The target is a bacterial protein annotated as pancreas/duodenum homeobox protein 1.

Target sequence: MISINRLSEIFSKNTLNKIFPPDRTDLFFEALLGDASEGAYDLRLLFQGADKNVLHFAFELQERPGHCLVCSLTYGLPHVFSKHPIINVDGIVNQIKEKIGENIKVTSWSLERTIQQTKNIHIIPLTITLDQPIGT

Starting minibinder sequence: GPYKEELWILIEALLIQIRFDLRRRRVSRRLRREVEDFLREAQRLLDEDPGGVPDRRAEEILETLRQFLRRVKASN

Computed backbone of the complex, before any changes:
């Protein structure tokens, strides 16, 4: 049984950057806008913790200098991200599952509604439901 | 295949973004009407049968939406 402390060690910043490389952001904007330099934010994957049988991750949208994050509609992004081959949430969840190890299965995942943490930072929560609870 | 689904995901993303920008920006009546008419048609295709739209047509819609977004963002 995996403890919360071990999950924090497994899902380090370096591990998350391998699962979702931050430079994938420019690929996303090139596909969406035709020009990556028009993108208003940088993306990265965060691990926020676990509770019972749920893992809490998030996409952090950090405003780029000279751009306007609020002017970029991020509240529609959960729908877009859930389907988008460059973001590839299914691939992210599969890599997370592999890090947790065998005998634990992912039953579902979802992207939740975008949260504005500051005017320069928005968060899109990614919840992953397991078939077993996380040990304390 | 996967390319067609990717085009329509991008089209949907742009439809959402352009509608948001239209509400926030001061866009001329002529540009607003032109954009809204195009958004309505693109949305209809997305809702009814995107798979029945030839890839070249979908690519043209995507590029047109990119251009509209740039014009709307250039407005105050």
């Amino acid at each position: 049984m995996i403890s919360i402390n071990r999950l924090s060690e497994i899902f380090s910043k370096n591990t998350l950057n391998k699962i979702f490389p931050p430079d994938r952001t420019d690929l996303f904007f090139e596909a969406l806008l035709g020009d990556a330099s028009e993108g208003a934010y940088d993306l990265r994957l965060l691990f926020q913790g676990a509770d019972k049988n749920v893992l809490h991750f998030a996409f952090e949208l950090q405003e780029r200098p000279g751009h306007c994050l609020v002017c970029s509609l991020t509240y529609g992004l959960p729908h877009v991200f859930s389907k988008h081959p460059i973001i590839n949430v299914d691939g992210i969840v599969n890599q997370i599952k592999e890090k947790i190890g065998e005998n634990i299965k992912v039953t579902s995942w979802s992207l939740e509604r975008t949260i504005q943490q500051t005017k320069n930072i928005h968060i899109i929560p990614l919840t992953i439901t397991l078939d077993q609870p996380i040990g304390t | 295949g996967p390319y067609k689904e990717e085009l329509w995901i991008l089209i949907e993303a742009l439809l959402i973004q352009i509608r948001f920008d239209l509400r926030r920006r001061r866009v001329s009546r002529r540009l607003r009407r032109e954009v809204e008419d195009f958004l309505r048609e693109a949305q209809r295709l997305l809702d009814e049968d995107p798979g029945g739209v030839p890839d070249r047509r979908a690519e043209e819609i995507l590029e047109t939406l990119r251009q509209f977004l740039r014009r709307v963002k250039a407005s105050n």

All structures and binding outcomes here come from computed models of the complex, and none was measured.

Design 1. What does p.Glu6Met, in the binder's first helix, do to the starting design?

Result: Predicted binding is improved, and this design becomes the running best. Glu6 rests against Pro85 in a target loop, and methionine does the same. An uncharged side chain may suit the nonpolar proline ring better, but the contacts alone do not explain the gain.

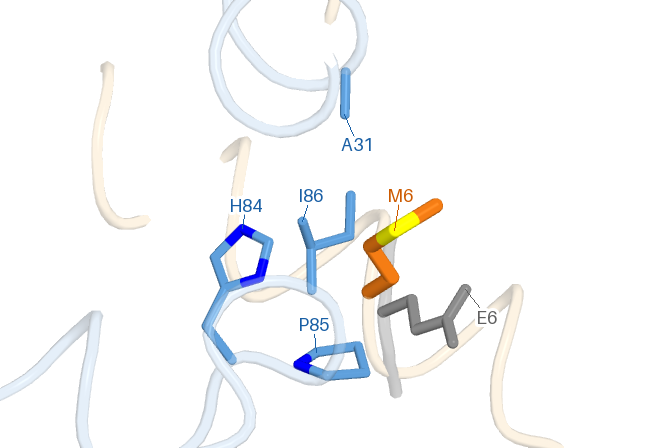
Close-up of p.Glu6Met near target Ala31, His84, Pro85 and Ile86, with the old side chain gray, the new one orange and target residues blue. Throughout, dashed lines are the polar contacts of just the one model drawn; only those that persist from model to model count as bonds in the text.

Design 2. With Met6 carried forward, how does p.Phe20His, farther along the first helix, fare?

Result: It ranks far worse than the running best. Phe20 lies against Leu73 in a target loop, whereas the histidine variant cannot be placed reliably on the target. The smaller, more polar ring is probably a poor partner for leucine.

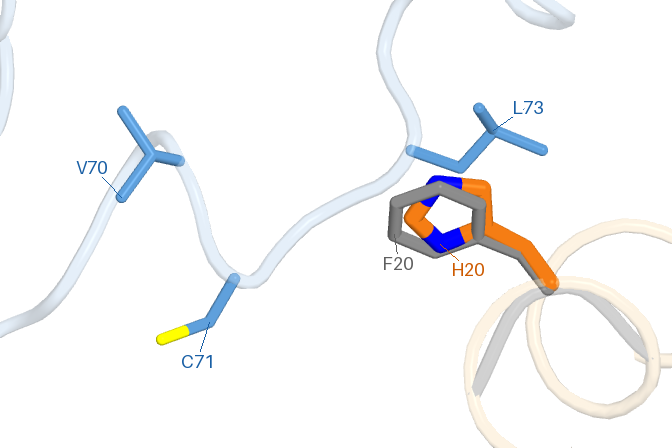
The p.Phe20His variant laid onto the earlier pose, with target Val70, Cys71 and Leu73.

Design 3. What follows from p.Leu14Phe, in the middle of the first helix?

Result: This design is expected to be a weaker binder, and Leu14 stays. The leucine makes a hydrophobic contact with Leu32 in a target helix. With phenylalanine the binding arrangement is uncertain, so one can only infer that a large, rigid ring fits this spot less well.

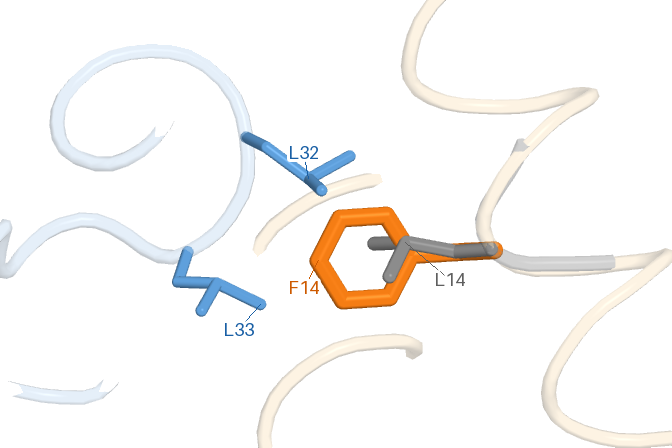
The p.Leu14Phe variant laid onto the earlier pose, beside target Leu32 and Leu33.

Design 4. What is the effect of p.Arg66Gln, in the binder's third helix?

Result: The change is predicted to be deleterious and is dropped. Arg66 hydrogen-bonds to the backbone of target Ala31 and Leu32 and lies along Leu33 and Gly34, where a helix gives way to a loop. The glutamine variant yields no dependable model of the complex. Being shorter and uncharged, glutamine may reproduce too little of that hold in this sequence.

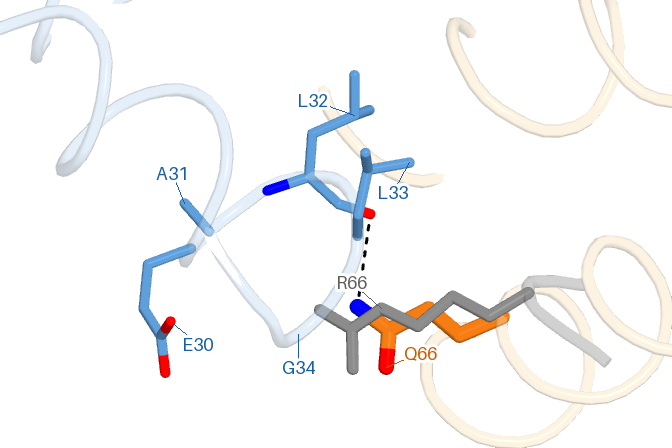
Position 66 with p.Arg66Gln, beside target Glu30 through Gly34.

Design 5. How does p.Phe20Tyr compare with the running best?

Result: Predicted binding is essentially unchanged, so Phe20 remains. Tyrosine keeps the contact with target Leu73, also touches Cys71 and Ser72, and hydrogen-bonds to the backbone of Val70. The extra interactions bring no evident gain, which suggests that the six-membered ring shared by both residues is what matters.

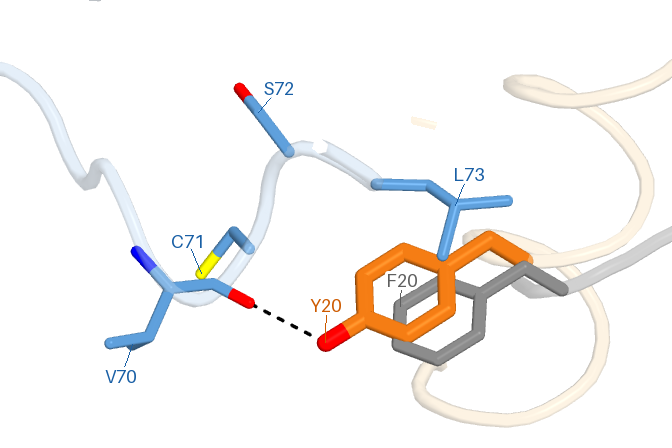
Close-up of p.Phe20Tyr with target Val70, Cys71, Ser72 and Leu73.

Design 6. What happens with p.Ile9Thr, early in the first helix?

Result: The design ranks about level with the running best and is not adopted. Ile9 sits against target Lys83 and His84. Threonine retains only His84, while binder Arg24 picks up a contact with target Cys71. Threonine is compact and branches close to the backbone, as isoleucine does, which may be why it is tolerated.

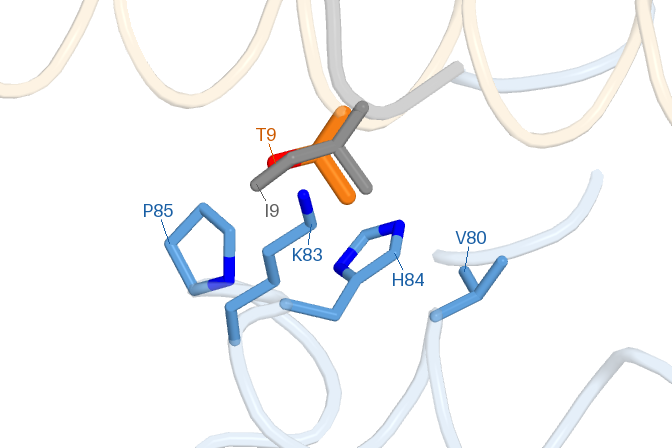
Close-up of p.Ile9Thr with target Val80, Lys83, His84 and Pro85.

Design 7. How is binding affected by p.Gln17Asp, also in the first helix?

Result: The change is predicted to be neutral, and Gln17 is kept. Glutamine hydrogen-bonds to the backbone of target Cys71 and Leu73 and nestles against Ser72 and Leu73. The shorter aspartate only grazes Leu73. The contacts do not explain why losing those bonds costs so little.

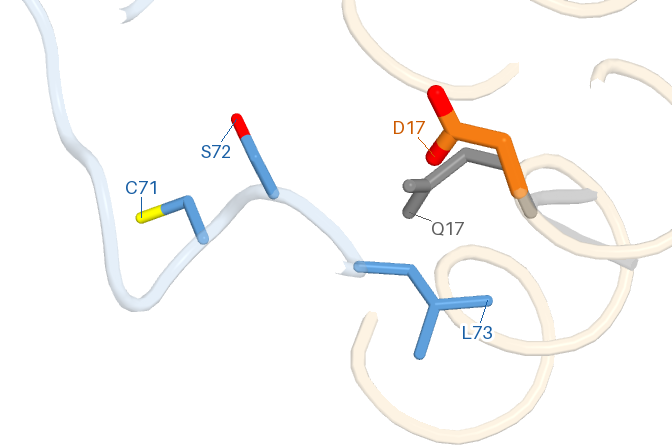
Close-up of p.Gln17Asp with target Cys71, Ser72 and Leu73.

Design 8. What does p.Arg66Gly do in the third helix?

Result: Predicted binding is greatly reduced, and the running best stands. Glycine has no side chain to replace the arginine's hydrogen bonds to target Ala31 and Leu32 or its contacts with Leu33 and Gly34, and the model finds no convincing placement. Glycine also tends to destabilize helices, which may add to the loss.

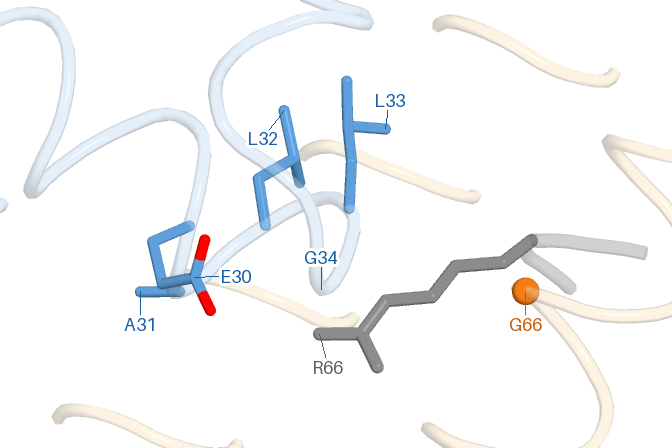
Position 66 with p.Arg66Gly, beside target Glu30 through Gly34.

Design 9. What comes of p.Arg25Val, in the loop after the first helix?

Result: It ranks about the same, so the change is left behind. Arg25 just brushes target Cys71, and valine makes no consistent contact with the target. This position seems to lie at the margin of the interface, where the arginine contributes little.

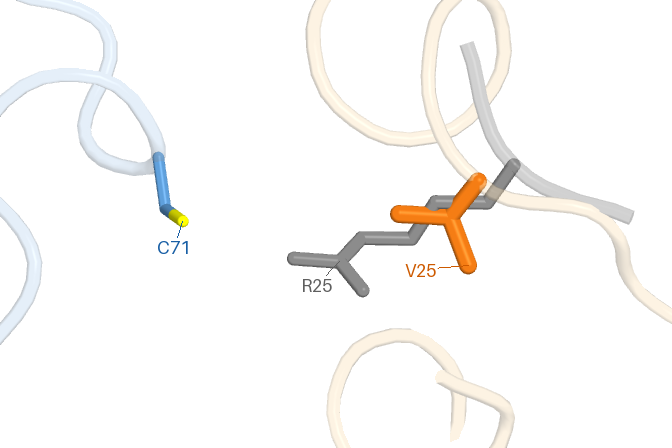
Close-up of p.Arg25Val near target Cys71.

Design 10. How does the binder respond to p.Leu10Asn, in the first helix?

Result: Predicted binding is greatly improved, and this design, with Met6 and Asn10, becomes the running best. Leu10 makes only nonpolar contacts, with target Ala31, Leu32 and His84. Asparagine stays against Leu32 while hydrogen-bonding to the Ala31 backbone and to His84, bridging a target helix and loop. The binder also gains contacts from Met6 to target His84, Ile9 to Val80, and Arg24 to Cys71. A short amide plausibly satisfies polar groups that leucine merely covers, and lets its neighbors settle closer.

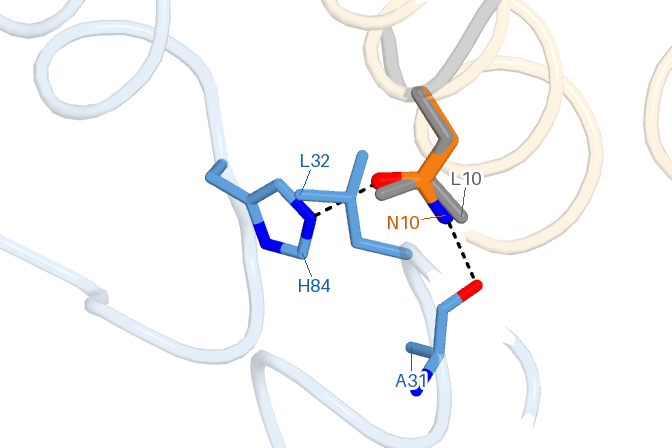
Close-up of p.Leu10Asn with target Ala31, Leu32 and His84.

Design 11. With Asn10 now in place, what does p.Ile9Phe do next door?

Result: A much weaker binder is expected, and Ile9 stays. Isoleucine fits against target Val80, Lys83 and His84, but phenylalanine leaves these for Pro85. Binder Gln17 loses its bond to the target's Cys71 backbone and its contact with Ser72, and binder Arg66 loses Gly34. New contacts from Asn10 to target Ala31 and from Arg66 to the Leu33 backbone do not compensate. The ring is probably too bulky for the isoleucine's niche.

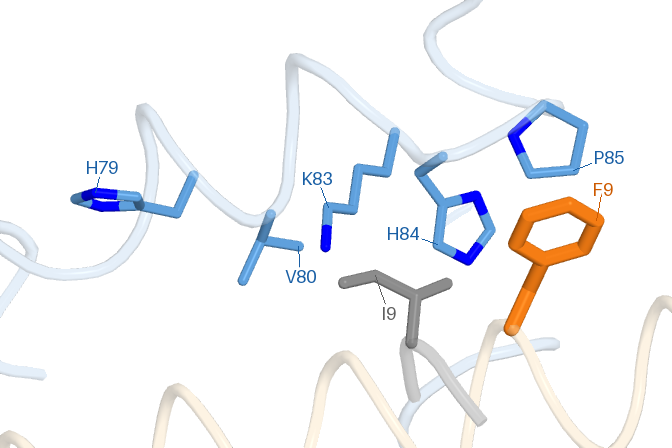
Close-up of p.Ile9Phe with target His79, Val80, Lys83, His84 and Pro85.

Design 12. What is the outcome of p.Gln17Met?

Result: The change is predicted to be strongly deleterious and is discarded. Methionine gives up the glutamine's hydrogen bonds to the target's Cys71 and Leu73 backbone and lies against Leu32, Leu73 and Val80. The binder shifts: its Met6 loses target His84, its Ile9 trades Val80 and Lys83 for Pro85, and its Ile16 gains Gly76 and His79. Since aspartate is tolerated in design 7, before Asn10, the lost bonds may not be the whole cause. Methionine may pull the helix out of position by seeking hydrophobic partners.

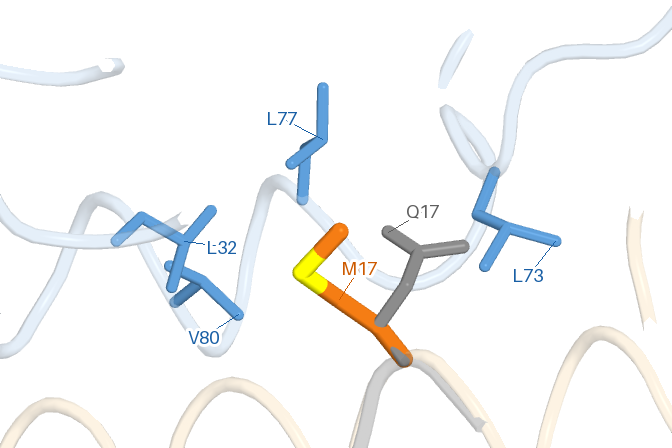
Close-up of p.Gln17Met with target Leu32, Leu73, Leu77 and Val80, the old binder laid onto the new pose.

Design 13. How does p.Asn10Gln, which lengthens the side chain by a methylene group, fare?

Result: It ranks far worse, so Asn10 is retained. Glutamine touches target Ala31, Leu32 and His84 and still hydrogen-bonds to His84, but its backbone partner is Leu32 instead of Ala31. Binder Ile9 also loses target Val80. Amide chemistry alone appears insufficient: glutamine, like the bulkier original leucine, may hold the helix out of its closest fit.

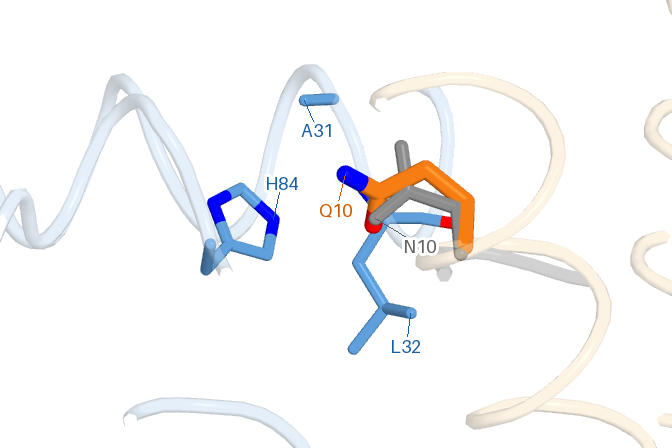
Close-up of p.Asn10Gln with target Ala31, Leu32 and His84.

Design 14. What does p.Arg66Gln do in the sequence that carries Asn10?

Result: The change is predicted to be neutral here, and Arg66 remains. Glutamine keeps the hydrogen bond to the target's Leu32 backbone and the contact with Leu33, while losing Ala31 and Gly34. This design differs from design 4 only by Asn10, which itself bonds to target Ala31 and may anchor the region enough to make arginine less necessary.

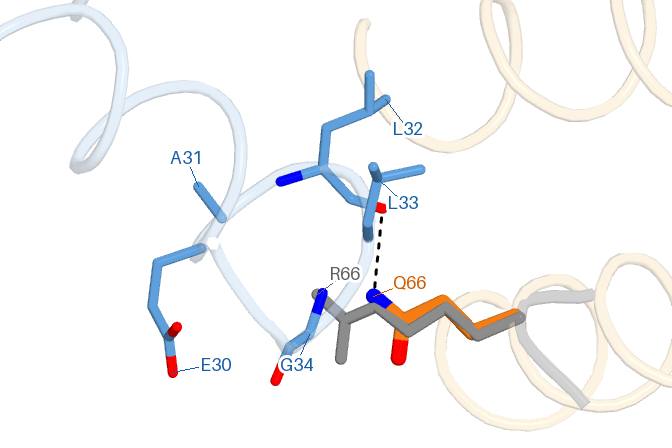
Close-up of p.Arg66Gln in the Asn10 binder, with target Glu30 through Gly34.

Design 15. And what of p.Phe20Tyr alongside Asn10?

Result: Predicted binding is about unchanged, and the running best keeps Phe20. Both rings lean on target Leu73, and the tyrosine's bond to Val70 seen in design 5 is absent. A similar outcome with or without that bond supports the idea that the ring does the work.

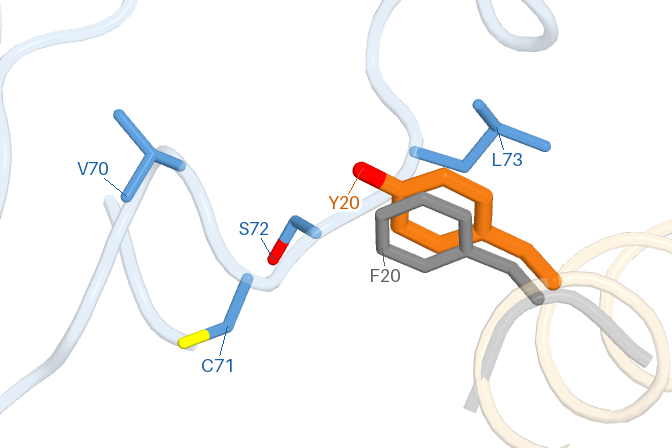
Close-up of p.Phe20Tyr in the Asn10 binder, with target Val70, Cys71, Ser72 and Leu73.

Design 16. What happens when p.Met6Glu restores the starting residue at position 6?

Result: The design ranks about the same, and Met6 is kept. Methionine now spans target Ala31, His84, Pro85 and Ile86, while glutamate reaches only Pro85 and Ile86. The advantage of methionine in design 1 is no longer evident, perhaps because Asn10 already secures this end of the helix.

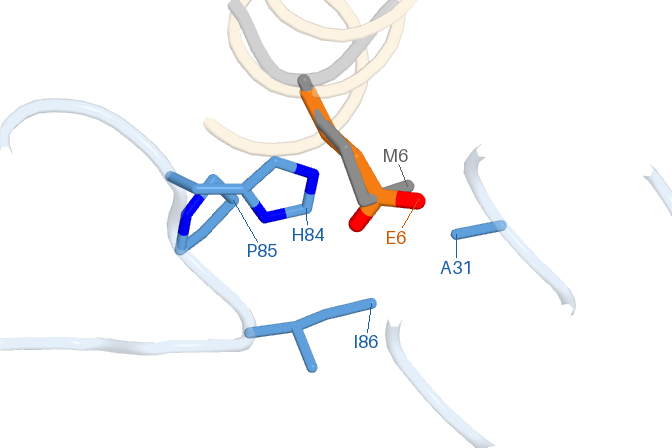
Close-up of p.Met6Glu with target Ala31, His84, Pro85 and Ile86.

Design 17. How does p.Met6Val compare?

Result: Predicted binding is sharply reduced, and the change is dropped. Of the methionine's target partners, valine touches only Pro85. Binder Ile9 loses target Val80, and binder Gln17 loses its Cys71 bond and Ser72 contact, though it gains contact with Leu73. Because glutamate is tolerated, length seems to matter more than hydrophobicity. Valine's branching near the backbone also suits a helix less well.

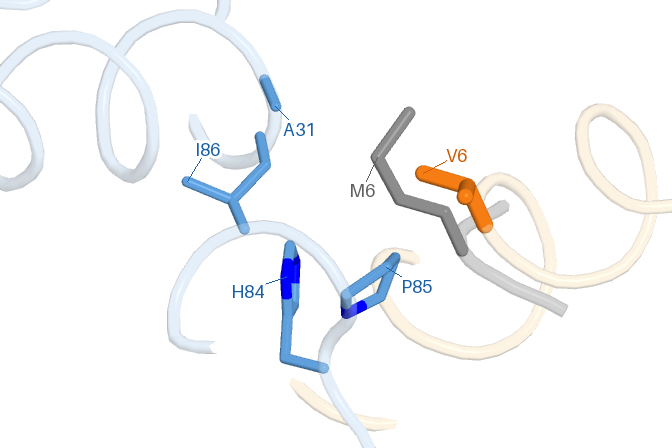
Close-up of p.Met6Val with target Ala31, His84, Pro85 and Ile86.

Design 18. What is the effect of p.Leu14Phe with Asn10 present?

Result: The design is expected to be a far weaker binder, so Leu14 stays. Phenylalanine keeps the leucine's contact with target Leu32 and extends to Leu33, but binder Arg24 loses target Cys71 and binder Arg66 loses Gly34. Together with design 3, this suggests that the extra bulk disturbs the fit more than the added hydrophobic contact helps.

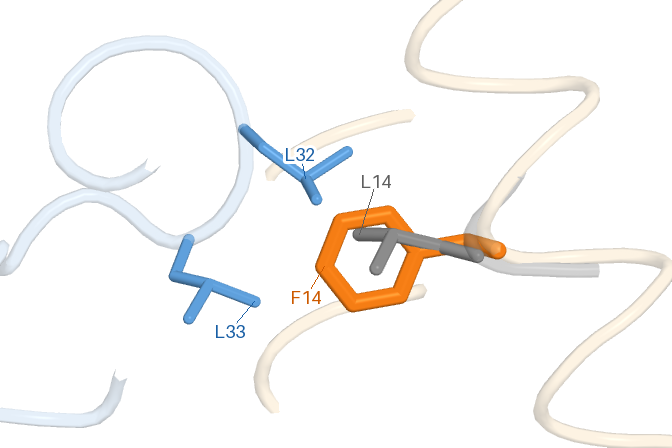
Close-up of p.Leu14Phe with target Leu32 and Leu33.

Design 19. What does p.Ile9Gln do to the running best?

Result: It ranks much worse and is not carried forward. Glutamine keeps target Lys83 but exchanges Val80 and His84 for Pro85. Binder Met6 also loses target His84, and binder Gln17 loses its bond to the Leu73 backbone. Both glutamine and phenylalanine leave His84, whereas the tolerated threonine stays on it, so a compact, branched shape probably matters here.

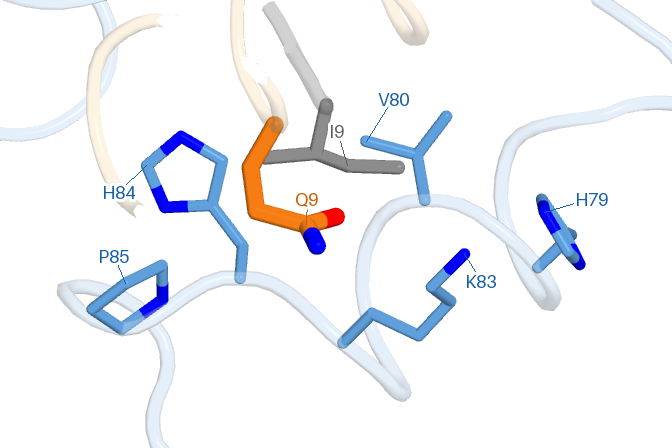
Close-up of p.Ile9Gln with target His79, Val80, Lys83, His84 and Pro85.

The best design overall is design 10, which carries p.Glu6Met and p.Leu10Asn. It ranks far better than the starting design, and its interface is modelled with confidence.

Final sequence: GPYKEMLWINIEALLIQIRFDLRRRRVSRRLRREVEDFLREAQRLLDEDPGGVPDRRAEEILETLRQFLRRVKASN

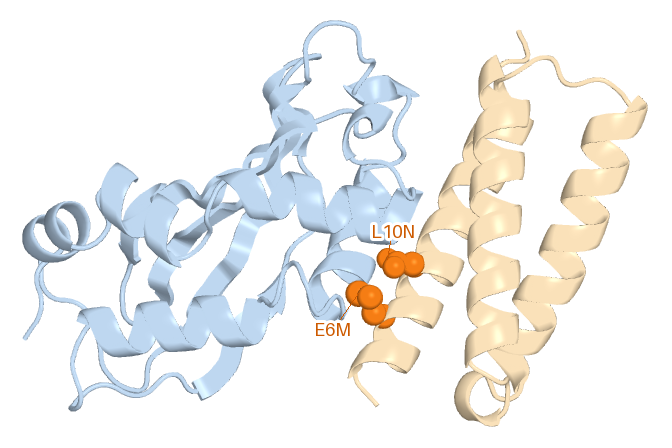
The whole final complex, with the target pale blue, the binder pale orange and the side chains that differ from the start as orange spheres.

For this target, the predictions favor a closely fitted first helix with asparagine at binder position 10, bridging the target's Ala31 backbone and His84. Both leucine and glutamine rank far below it. Position 6 favors a long side chain, methionine or, with Asn10 present, glutamate, reaching the target loop at Pro85 and Ile86. Position 9 favors a compact, branched residue against target His84, with isoleucine also meeting Val80 and Lys83. Position 14 favors leucine against target Leu32.

Near the target's Leu73 loop, the predictions favor a polar residue at binder position 17, where glutamine bonds to the backbone, and phenylalanine or tyrosine at position 20. From the third helix, Arg66 holds the target backbone at Ala31 and Leu32, and glutamine matches it only with Asn10 present. Position 25 seems to matter little.

Other modelled contacts are never varied, so their importance is untested. Binder Glu12 hydrogen-bonds to target His79, Ala13 meets Val80, Ile16 meets Leu73, and Arg24 meets Cys71, while Arg70 bonds to the Leu33 backbone and forms a salt bridge with Glu38.

The predictions disfavor valine at binder position 6, phenylalanine or glutamine at 9, phenylalanine at 14, methionine at 17, histidine at 20 and glycine at 66. Added hydrophobic bulk tends to disturb contacts elsewhere, so they favor side chains whose length and polarity match the target groups opposite them.